Side-chain edits to an antibody Fv against a Burkholderia DUF2218 protein

The target is a DUF2218 domain-containing protein from Burkholderia, or possibly one domain of it.

Target sequence: MTARTMPNAQPAPFVSTAELTLPQADRVLFKLCKHYAIKVPVVFDEHRATVDFPYGVCRMLRTDDQLSLRCEADAADKLAQIQYVMDEHLALMSRNRQLVVEWQRA

Starting Fv sequences: VH: QVQLVQSGAEVKKPGASVKVSCKASGYNFTDYRMNWVRQATGQGLEWMGWIYEEDGHTGYAQKFQGRVTMTRNTSISTAYMELSSLRSEDTAVYYCARADDILGPAILDYWGQGTTVTVSS VL: QSVLTQPPSVSAAPGQKVTISCSGSSSNSESGTFSWYQQLPGTAPKLLIYDNNKRPSGIPDRFSGSKSGTSATLGITGLQTGDEADYYCGTWGDNRNNALVFGGGTKLTVL

Predicted structure:
Amino acid sequence: MTARTMPNAQPAPFVSTAELTLPQADRVLFKLCKHYAIKVPVVFDEHRATVDFPYGVCRMLRTDDQLSLRCEADAADKLAQIQYVMDEHLALMSRNRQLVVEWQRA
Amino acid sequence: QVQLVQSGAEVKKPGASVKVSCKASGYNFTDYRMNWVRQATGQGLEWMGWIYEEDGHTGYAQKFQGRVTMTRNTSISTAYMELSSLRSEDTAVYYCARADDILGPAILDYWGQGTTVTVSS
Amino acid sequence: QSVLTQPPSVSAAPGQKVTISCSGSSSNSESGTFSWYQQLPGTAPKLLIYDNNKRPSGIPDRFSGSKSGTSATLGITGLQTGDEADYYCGTWGDNRNNALVFGGGTKLTVL
Repeated sequence: MTARTMPNAQPAPFVSTAELTLPQADRVLFKLCKHYAIKVPVVFDEHRATVDFPYGVCRMLRTDDQLSLRCEADAADKLAQIQYVMDEHLALMSRNRQLVVEWQRA
Repeated sequence: QVQLVQSGAEVKKPGASVKVSCKASGYNFTDYRMNWVRQATGQGLEWMGWIYEEDGHTGYAQKFQGRVTMTRNTSISTAYMELSSLRSEDTAVYYCARADDILGPAILDYWGQGTTVTVSS
Repeated sequence: QSVLTQPPSVSAAPGQKVTISCSGSSSNSESGTFSWYQQLPGTAPKLLIYDNNKRPSGIPDRFSGSKSGTSATLGITGLQTGDEADYYCGTWGDNRNNALVFGGGTKLTVL
């Protein structure tokens, strides 16, 4: 049997990560999740969050004032869109307009 | 139903300033950002900048840095764009346009009707 | 000026198909997703396509979008005379001072 497999044409996931130290990271995480949940599915508690954007997923883990981010999308431009939205909202919710998130592509 | 209603046409002399208003209705004003886009007669669309309505934070296109000021009054759901030191090449239709900062931060899903600003001596 | 290049005009007969291209500069480091706007004569622009290929509610499926690399394409099938308009592509930038860039626009004439 020679089955011609047409796999789903999804490319390998595009992933980026970031690590931040933020004053009051618990408040920042809560503010982010409450804000995003108005428009997109969010599951979160005091330490973890998953945000389901239409263009991909962002997962967050907080330990004290450290926040770890992992974003996944099925295309590079969609991953960049998650990063942009996260950059803007982290700066907003931390009240630090000079915040620079250093994303690492995996 | 989302509506963006802009102030009326303006005629200005070179060197003056103009302030255009954009009143929003039908949605939670502070959950979005407002963009300003202009279009000279027979020309394309030119992005001028945005304001995030919740805290008044702005981002201006480099071309307009130093001449444009975007503000808002959240109690009346109104955004403002002021352009100073007007020149004849600022003659254009000025649009406000809403973007959802989560679903598509540079996707302009609703537009105002436009405000014609004429700069002539 | 925009860094997105569109043909200045395209034309086709009623019922036919047309495509409108939008080419980004190869010097761009990252391109965002593309949007498309329709501007009928004398009116404000209207969102037609977002996230490269998605249609807002109320936009018929004869309008389609796609992206390849730094280039986007708007497709319109079953052309109607009411489709005569200017069409603009747009993409978001990488910071707040470069948040949105438009193409130069394409005038569609339905002959």

The site is largely helical. One stretch supplies His35, Tyr36, Ile38 and Lys39, with Val40, Phe53, Pro54 and Tyr55 nearby. Another supplies Gln81, Tyr84, Glu88, His89 and Leu92, and leads into a loop bearing Arg95 and Arg97.

Binder residues are marked VH or VL, and unmarked numbered residues belong to the target. Numbering runs sequentially along each chain and follows no antibody scheme. All structures and binding outcomes here come from computation, and none is measured. Each candidate is built on the best design so far and compared with it.

1. Under VH Asp31 to Tyr and VH Ile102 to Trp, the interface is predicted to become weaker. The isoleucine nestles among His35, Tyr36, Lys39, Val40 and Phe53 and makes a backbone hydrogen bond to Tyr55. Tryptophan keeps only Lys39 and the binder shifts, suggesting that the ring is too large. The tyrosine also trades a backbone hydrogen bond to Lys39 for contact with Ile38, so the cost may be shared.

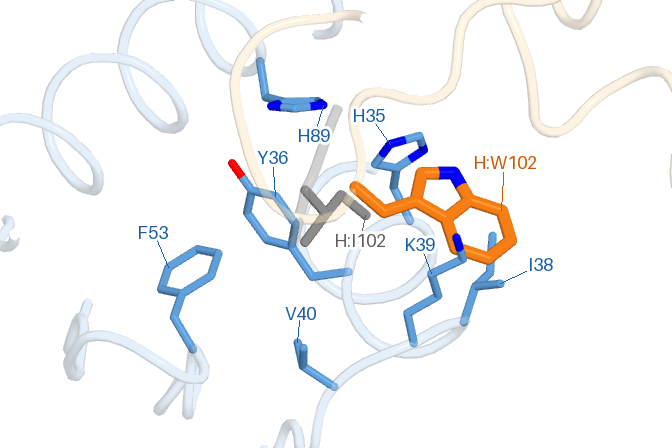
VH Ile102 to Trp near His35, Tyr36, Lys39, Val40 and Phe53, with the old side chain gray, the new one orange and target residues blue. Here and below, any dashes link polar atoms that lie close in one sampled model; the text counts only contacts that most of the models share.

2. VH His57 to Asp with VH Gly104 to Glu is expected to give a far poorer binder. The histidine lies against Arg97 and hydrogen-bonds to it, while the glycine just brushes Gln81. The candidate cannot be placed reliably on the target, so there are no new contacts to explain the loss.

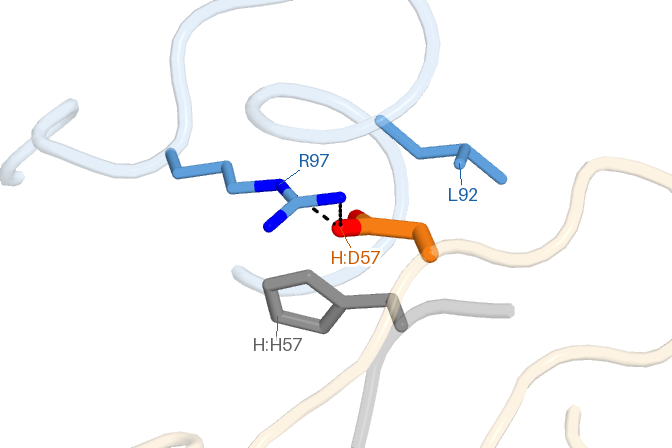
VH His57 to Asp, with Leu92 and Arg97.

3. With VH Leu103 to Ile, predicted affinity matches the best design so far. Both isomers rest against Pro54, so moving the branch point seems to matter little in this setting. Leucine stays.

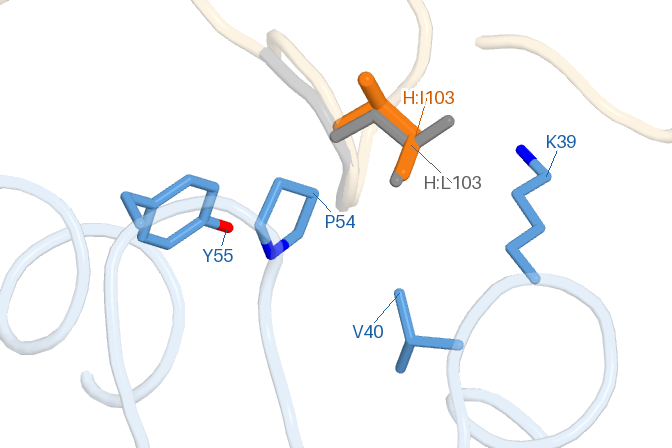
VH Leu103 to Ile, with Lys39, Val40, Pro54 and Tyr55.

4. The computed binding call for VH Arg33 to Asp is a large loss. Arginine forms a salt bridge with Glu88, and the candidate has no dependable bound structure. Reversing the charge probably turns attraction into repulsion.

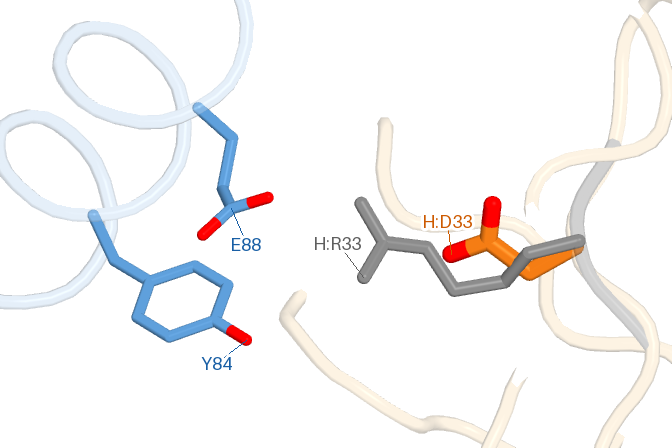
VH Arg33 to Asp beside Tyr84 and Glu88, with the candidate laid onto the earlier pose.

5. Think of VH Asp101 to Thr with VL Trp92 to Pro as neutral for predicted binding. Threonine gives up the aspartate's hydrogen bond to His89, and proline keeps Tyr84 but loses the tryptophan's contacts with Ala80 and Gln81. New hydrogen bonds, from VH Arg33 to Tyr84 and from VL Arg96 to the backbone of Arg97, may compensate. Neither edit is kept.

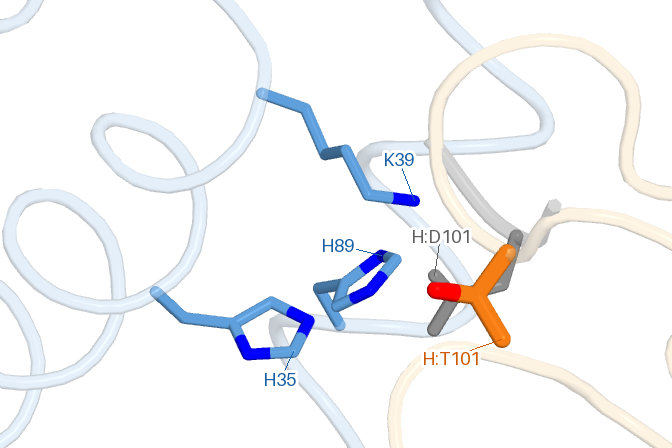
VH Asp101 to Thr, with His35, Lys39 and His89.

6. Introducing VL Ala99 to Pro is predicted to raise binding. Alanine hardly reaches Tyr84, whereas proline sits against it, and VH Arg33 gains a hydrogen bond to the same tyrosine. Proline's nonpolar ring plausibly offers the aromatic side chain more surface to lean on. This edit is carried forward.

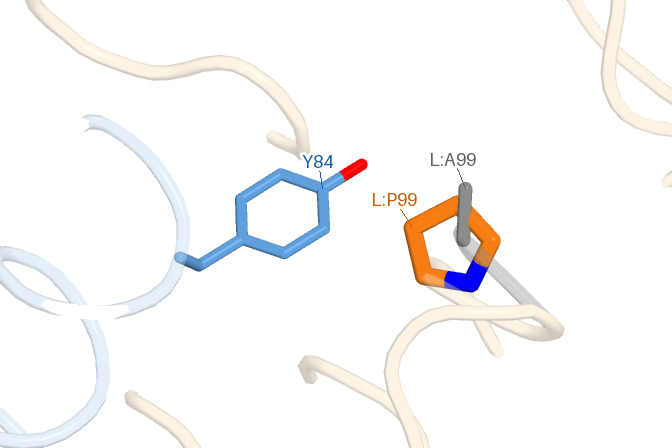
VL Ala99 to Pro, with Tyr84.

7. Under VH Pro105 to Val, the modelled interface becomes weaker. Proline touches both Tyr84 and Val85, and valine only Tyr84. Proline also restricts the backbone, so its removal may loosen CDR-H3, the third binding loop of VH.

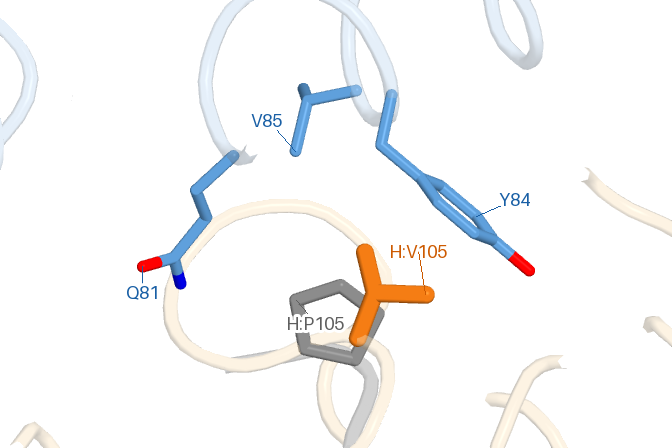
VH Pro105 to Val, with Gln81, Tyr84 and Val85.

8. VH Leu103 to Ile, now in the design carrying VL Pro99, is expected to give a poorer binder. Here leucine reaches Lys39 as well as Pro54, while isoleucine again meets only Pro54. The swap that is neutral in candidate 3 now removes a contact, which may explain the difference.

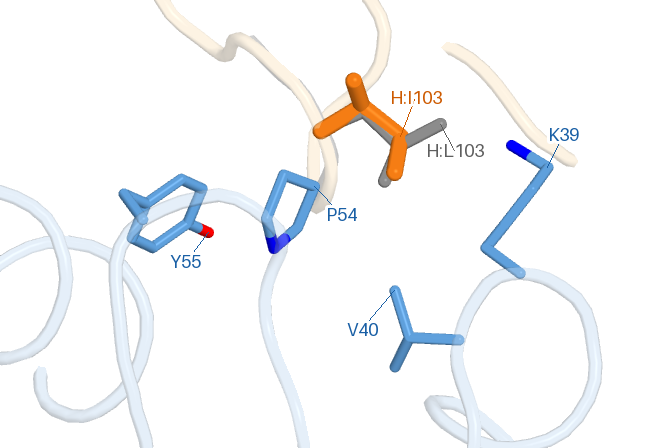
VH Leu103 to Ile, again with Lys39, Val40, Pro54 and Tyr55.

9. With VH Asp101 to Tyr, predicted affinity decreases. In the best design so far, the aspartate hydrogen-bonds to His35 and His89 and forms a salt bridge with Lys39. Tyrosine lies against both histidines but makes none of these polar links, and hydrogen bonds gained elsewhere apparently fail to repay them.

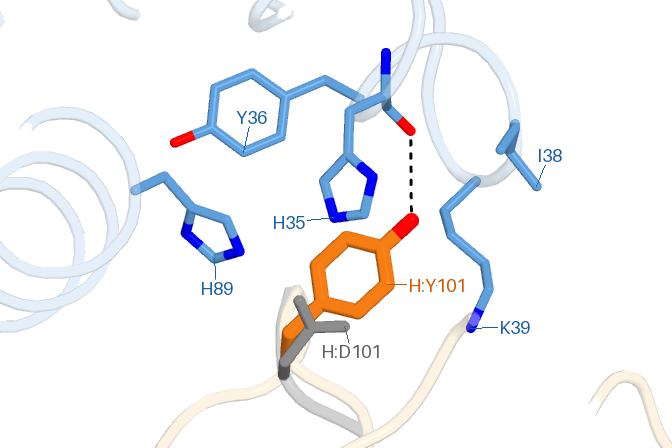
VH Asp101 to Tyr, with His35, Tyr36, Ile38, Lys39 and His89.

10. The computed binding call for VH Asp101 to His with VL Pro99 to Lys is a loss. Like tyrosine, histidine touches His35 and His89 without the aspartate's hydrogen bonds or salt bridge. The lysine loses proline's hold on Tyr84 and finds no lasting partner. Either edit could account for the result.

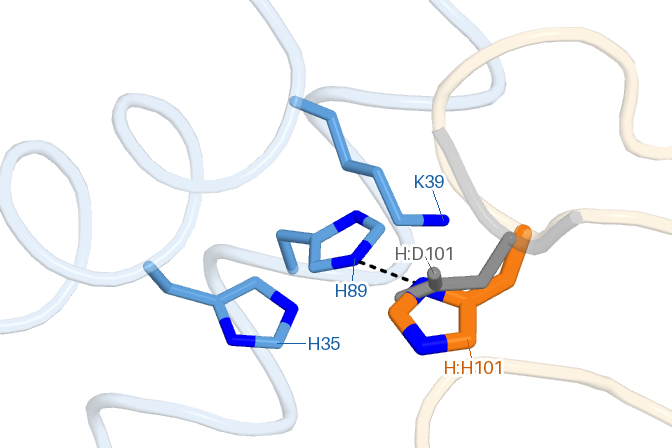
VH Asp101 to His, with His35, Lys39 and His89.

11. Think of VL Asp51 to Glu as a neutral edit for predicted binding. The aspartate only grazes Gln81 in this design, and glutamate keeps the charge without making a stable contact. Little seems to be at stake, and aspartate stays.

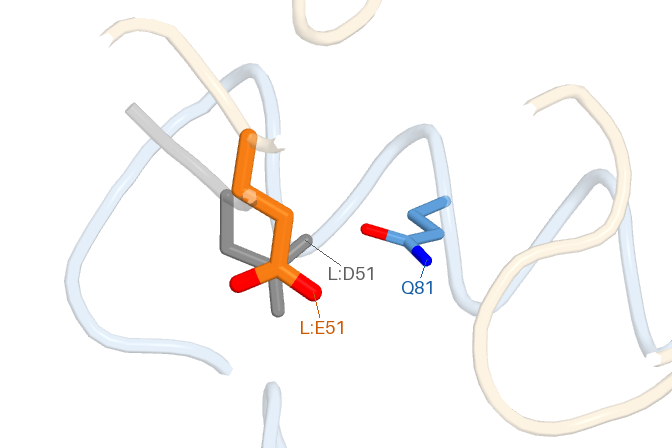
VL Asp51 to Glu, with Gln81.

12. Introducing VH Asp100 to Trp and VL Glu30 to Trp is predicted to lower binding. The VH tryptophan still touches Lys39 but cannot replace the aspartate's salt bridge to it. The VL position scarcely meets the target before or after, so the lost charge pair is the likelier cause, though it is not tested alone.

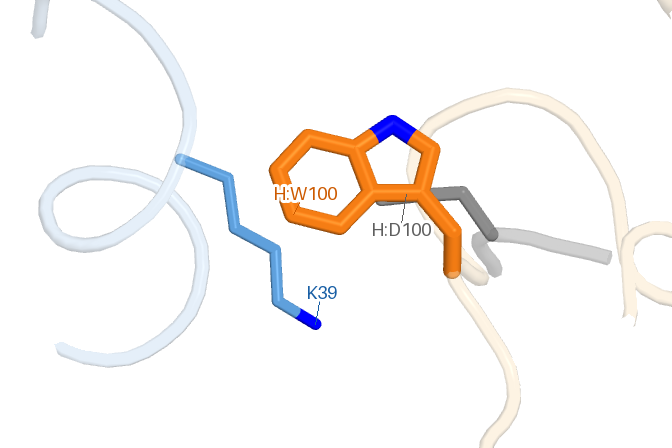
VH Asp100 to Trp, with Lys39.

13. Under VL Trp92 to Ala, the interface is predicted to become stronger. Alanine keeps the contact with Tyr84 and gives up Gln81. The binder shifts, bringing VH Arg33 and VH Trp50 against Leu92 and VH Asp31 against Ile38, at the cost of hydrogen bonds to Lys39 and Tyr84. Removing a bulky ring may let the whole Fv settle more favorably. This edit is carried forward.

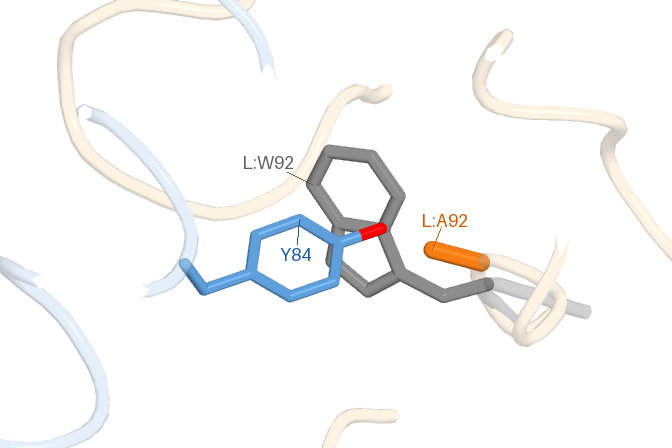
VL Trp92 to Ala beside Tyr84, with the old binder laid onto the new pose.

14. VH His57 to Gln with VH Leu103 to Met is expected to give a better binder. The histidine now touches Leu92 and hydrogen-bonds to Arg95; glutamine stays against Arg95 but bonds to the backbone of Leu92. Flexible, unbranched methionine preserves leucine's contacts with Lys39 and Pro54. VH Tyr32 also gains contact with Lys39, and VL Thr33 with Gln81. The credit cannot be divided, and both edits are carried forward.

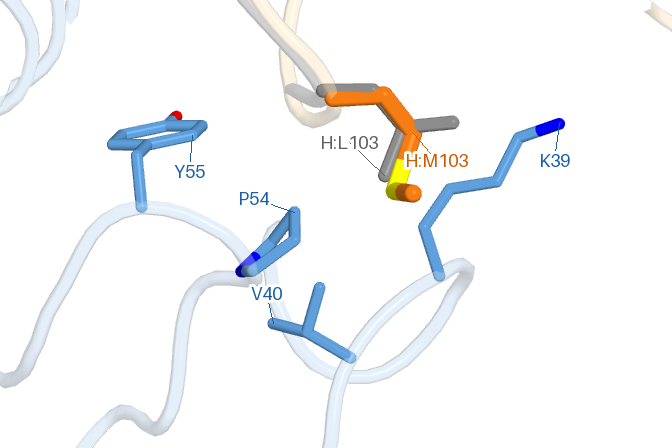
VH Leu103 to Met, with Lys39, Val40, Pro54 and Tyr55.

15. With VH Asp55 to Asn and VH Gly104 to Ala, predicted affinity decreases. The aspartate forms a salt bridge with Arg95, whereas asparagine, similar in shape but uncharged, holds no steady contact. Alanine loses the glycine's faint contact with Tyr55 and Gln81. The missing charge is a plausible cause, but the added methyl group could also strain the loop.

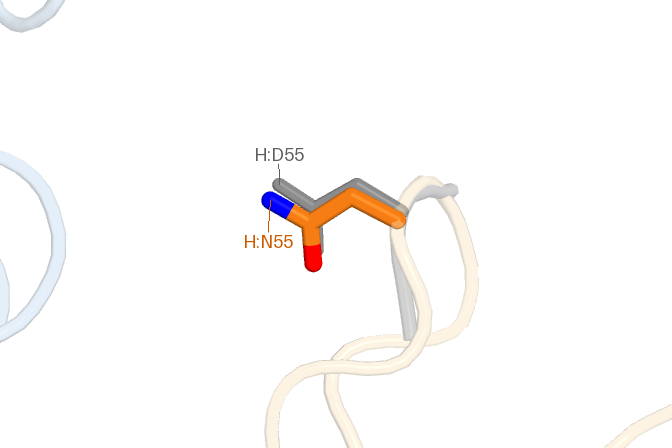
VH Asp55 to Asn, with the old binder laid onto the new pose and no target residue near enough to draw.

16. The computed binding call for VH Asp31 to Val with VH Asp100 to Gln is a large loss. Valine retains the contact with Ile38 and adds a backbone hydrogen bond to Lys39. Glutamine loses the salt bridge to Lys39 and makes nothing durable in its place. As in candidate 12, this points to the charge of VH Asp100 without isolating it.

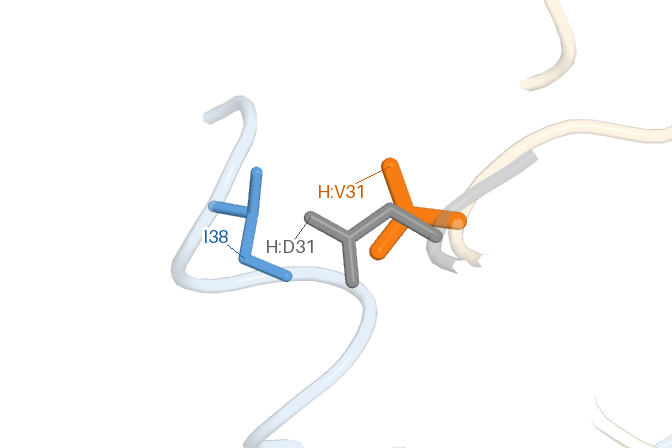
VH Asp31 to Val, with Ile38.

17. Think of VH Tyr52 to Leu with VL Thr33 to Asn as a large downgrade to predicted binding. Tyrosine spans Leu92 and Met93, while the smaller leucine reaches only Leu92. Asparagine replaces threonine's close fit against Gln81 with a hydrogen bond. Reduced nonpolar contact may contribute, but these changes do not readily explain so large a drop.

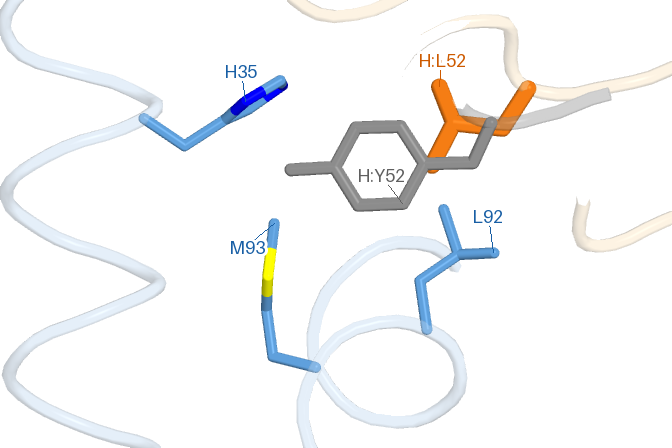
VH Tyr52 to Leu, with His35, Leu92 and Met93.

The best design overall is candidate 14, which is predicted to bind far better than the start and has a confidently modelled interface. It carries VH His57 to Gln, VH Leu103 to Met, VL Trp92 to Ala and VL Ala99 to Pro.

Final Fv sequences: VH: QVQLVQSGAEVKKPGASVKVSCKASGYNFTDYRMNWVRQATGQGLEWMGWIYEEDGQTGYAQKFQGRVTMTRNTSISTAYMELSSLRSEDTAVYYCARADDIMGPAILDYWGQGTTVTVSS VL: QSVLTQPPSVSAAPGQKVTISCSGSSSNSESGTFSWYQQLPGTAPKLLIYDNNKRPSGIPDRFSGSKSGTSATLGITGLQTGDEADYYCGTAGDNRNNPLVFGGGTKLTVL

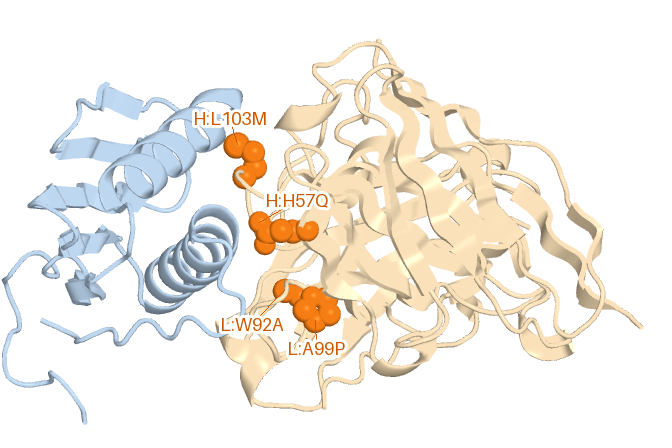
The whole final complex, with the target pale blue, the binder pale orange and the side chains that differ from the start as orange spheres.

Against this target, the predictions favor a CDR-H3 that combines acidic and nonpolar side chains. VH Asp100 pairs with Lys39, and VH Asp101 hydrogen-bonds to His35 and His89. Medium-sized VH Ile102 fits among His35, Tyr36, Lys39 and Val40, VH Met103 spans Lys39 and Pro54, and VH Pro105 lies against Gln81 and Tyr84.

Around this loop, they favor a positive VH Arg33 for Glu88, a negative VH Asp55 for Arg95, aromatic VH Trp50 and VH Tyr52 over Leu92, and a hydrogen-bond donor such as VH Gln57 for the Leu92 backbone. Near Tyr84, compact VL Ala92 and VL Pro99 each improve predicted binding as single edits, although the proline is not among the final design's main contacts.

The predictions argue against reversing or removing those salt-bridging charges, placing aromatic rings at VH positions 100 to 102, using isoleucine at VH position 103, or swapping VH Pro105 for valine. Both candidates that replace VH Gly104 also fare worse. The evidence for VH positions 52, 55, 57, 100, 102 and 104, and for VH Met103, comes only from paired edits, so those preferences are less certain.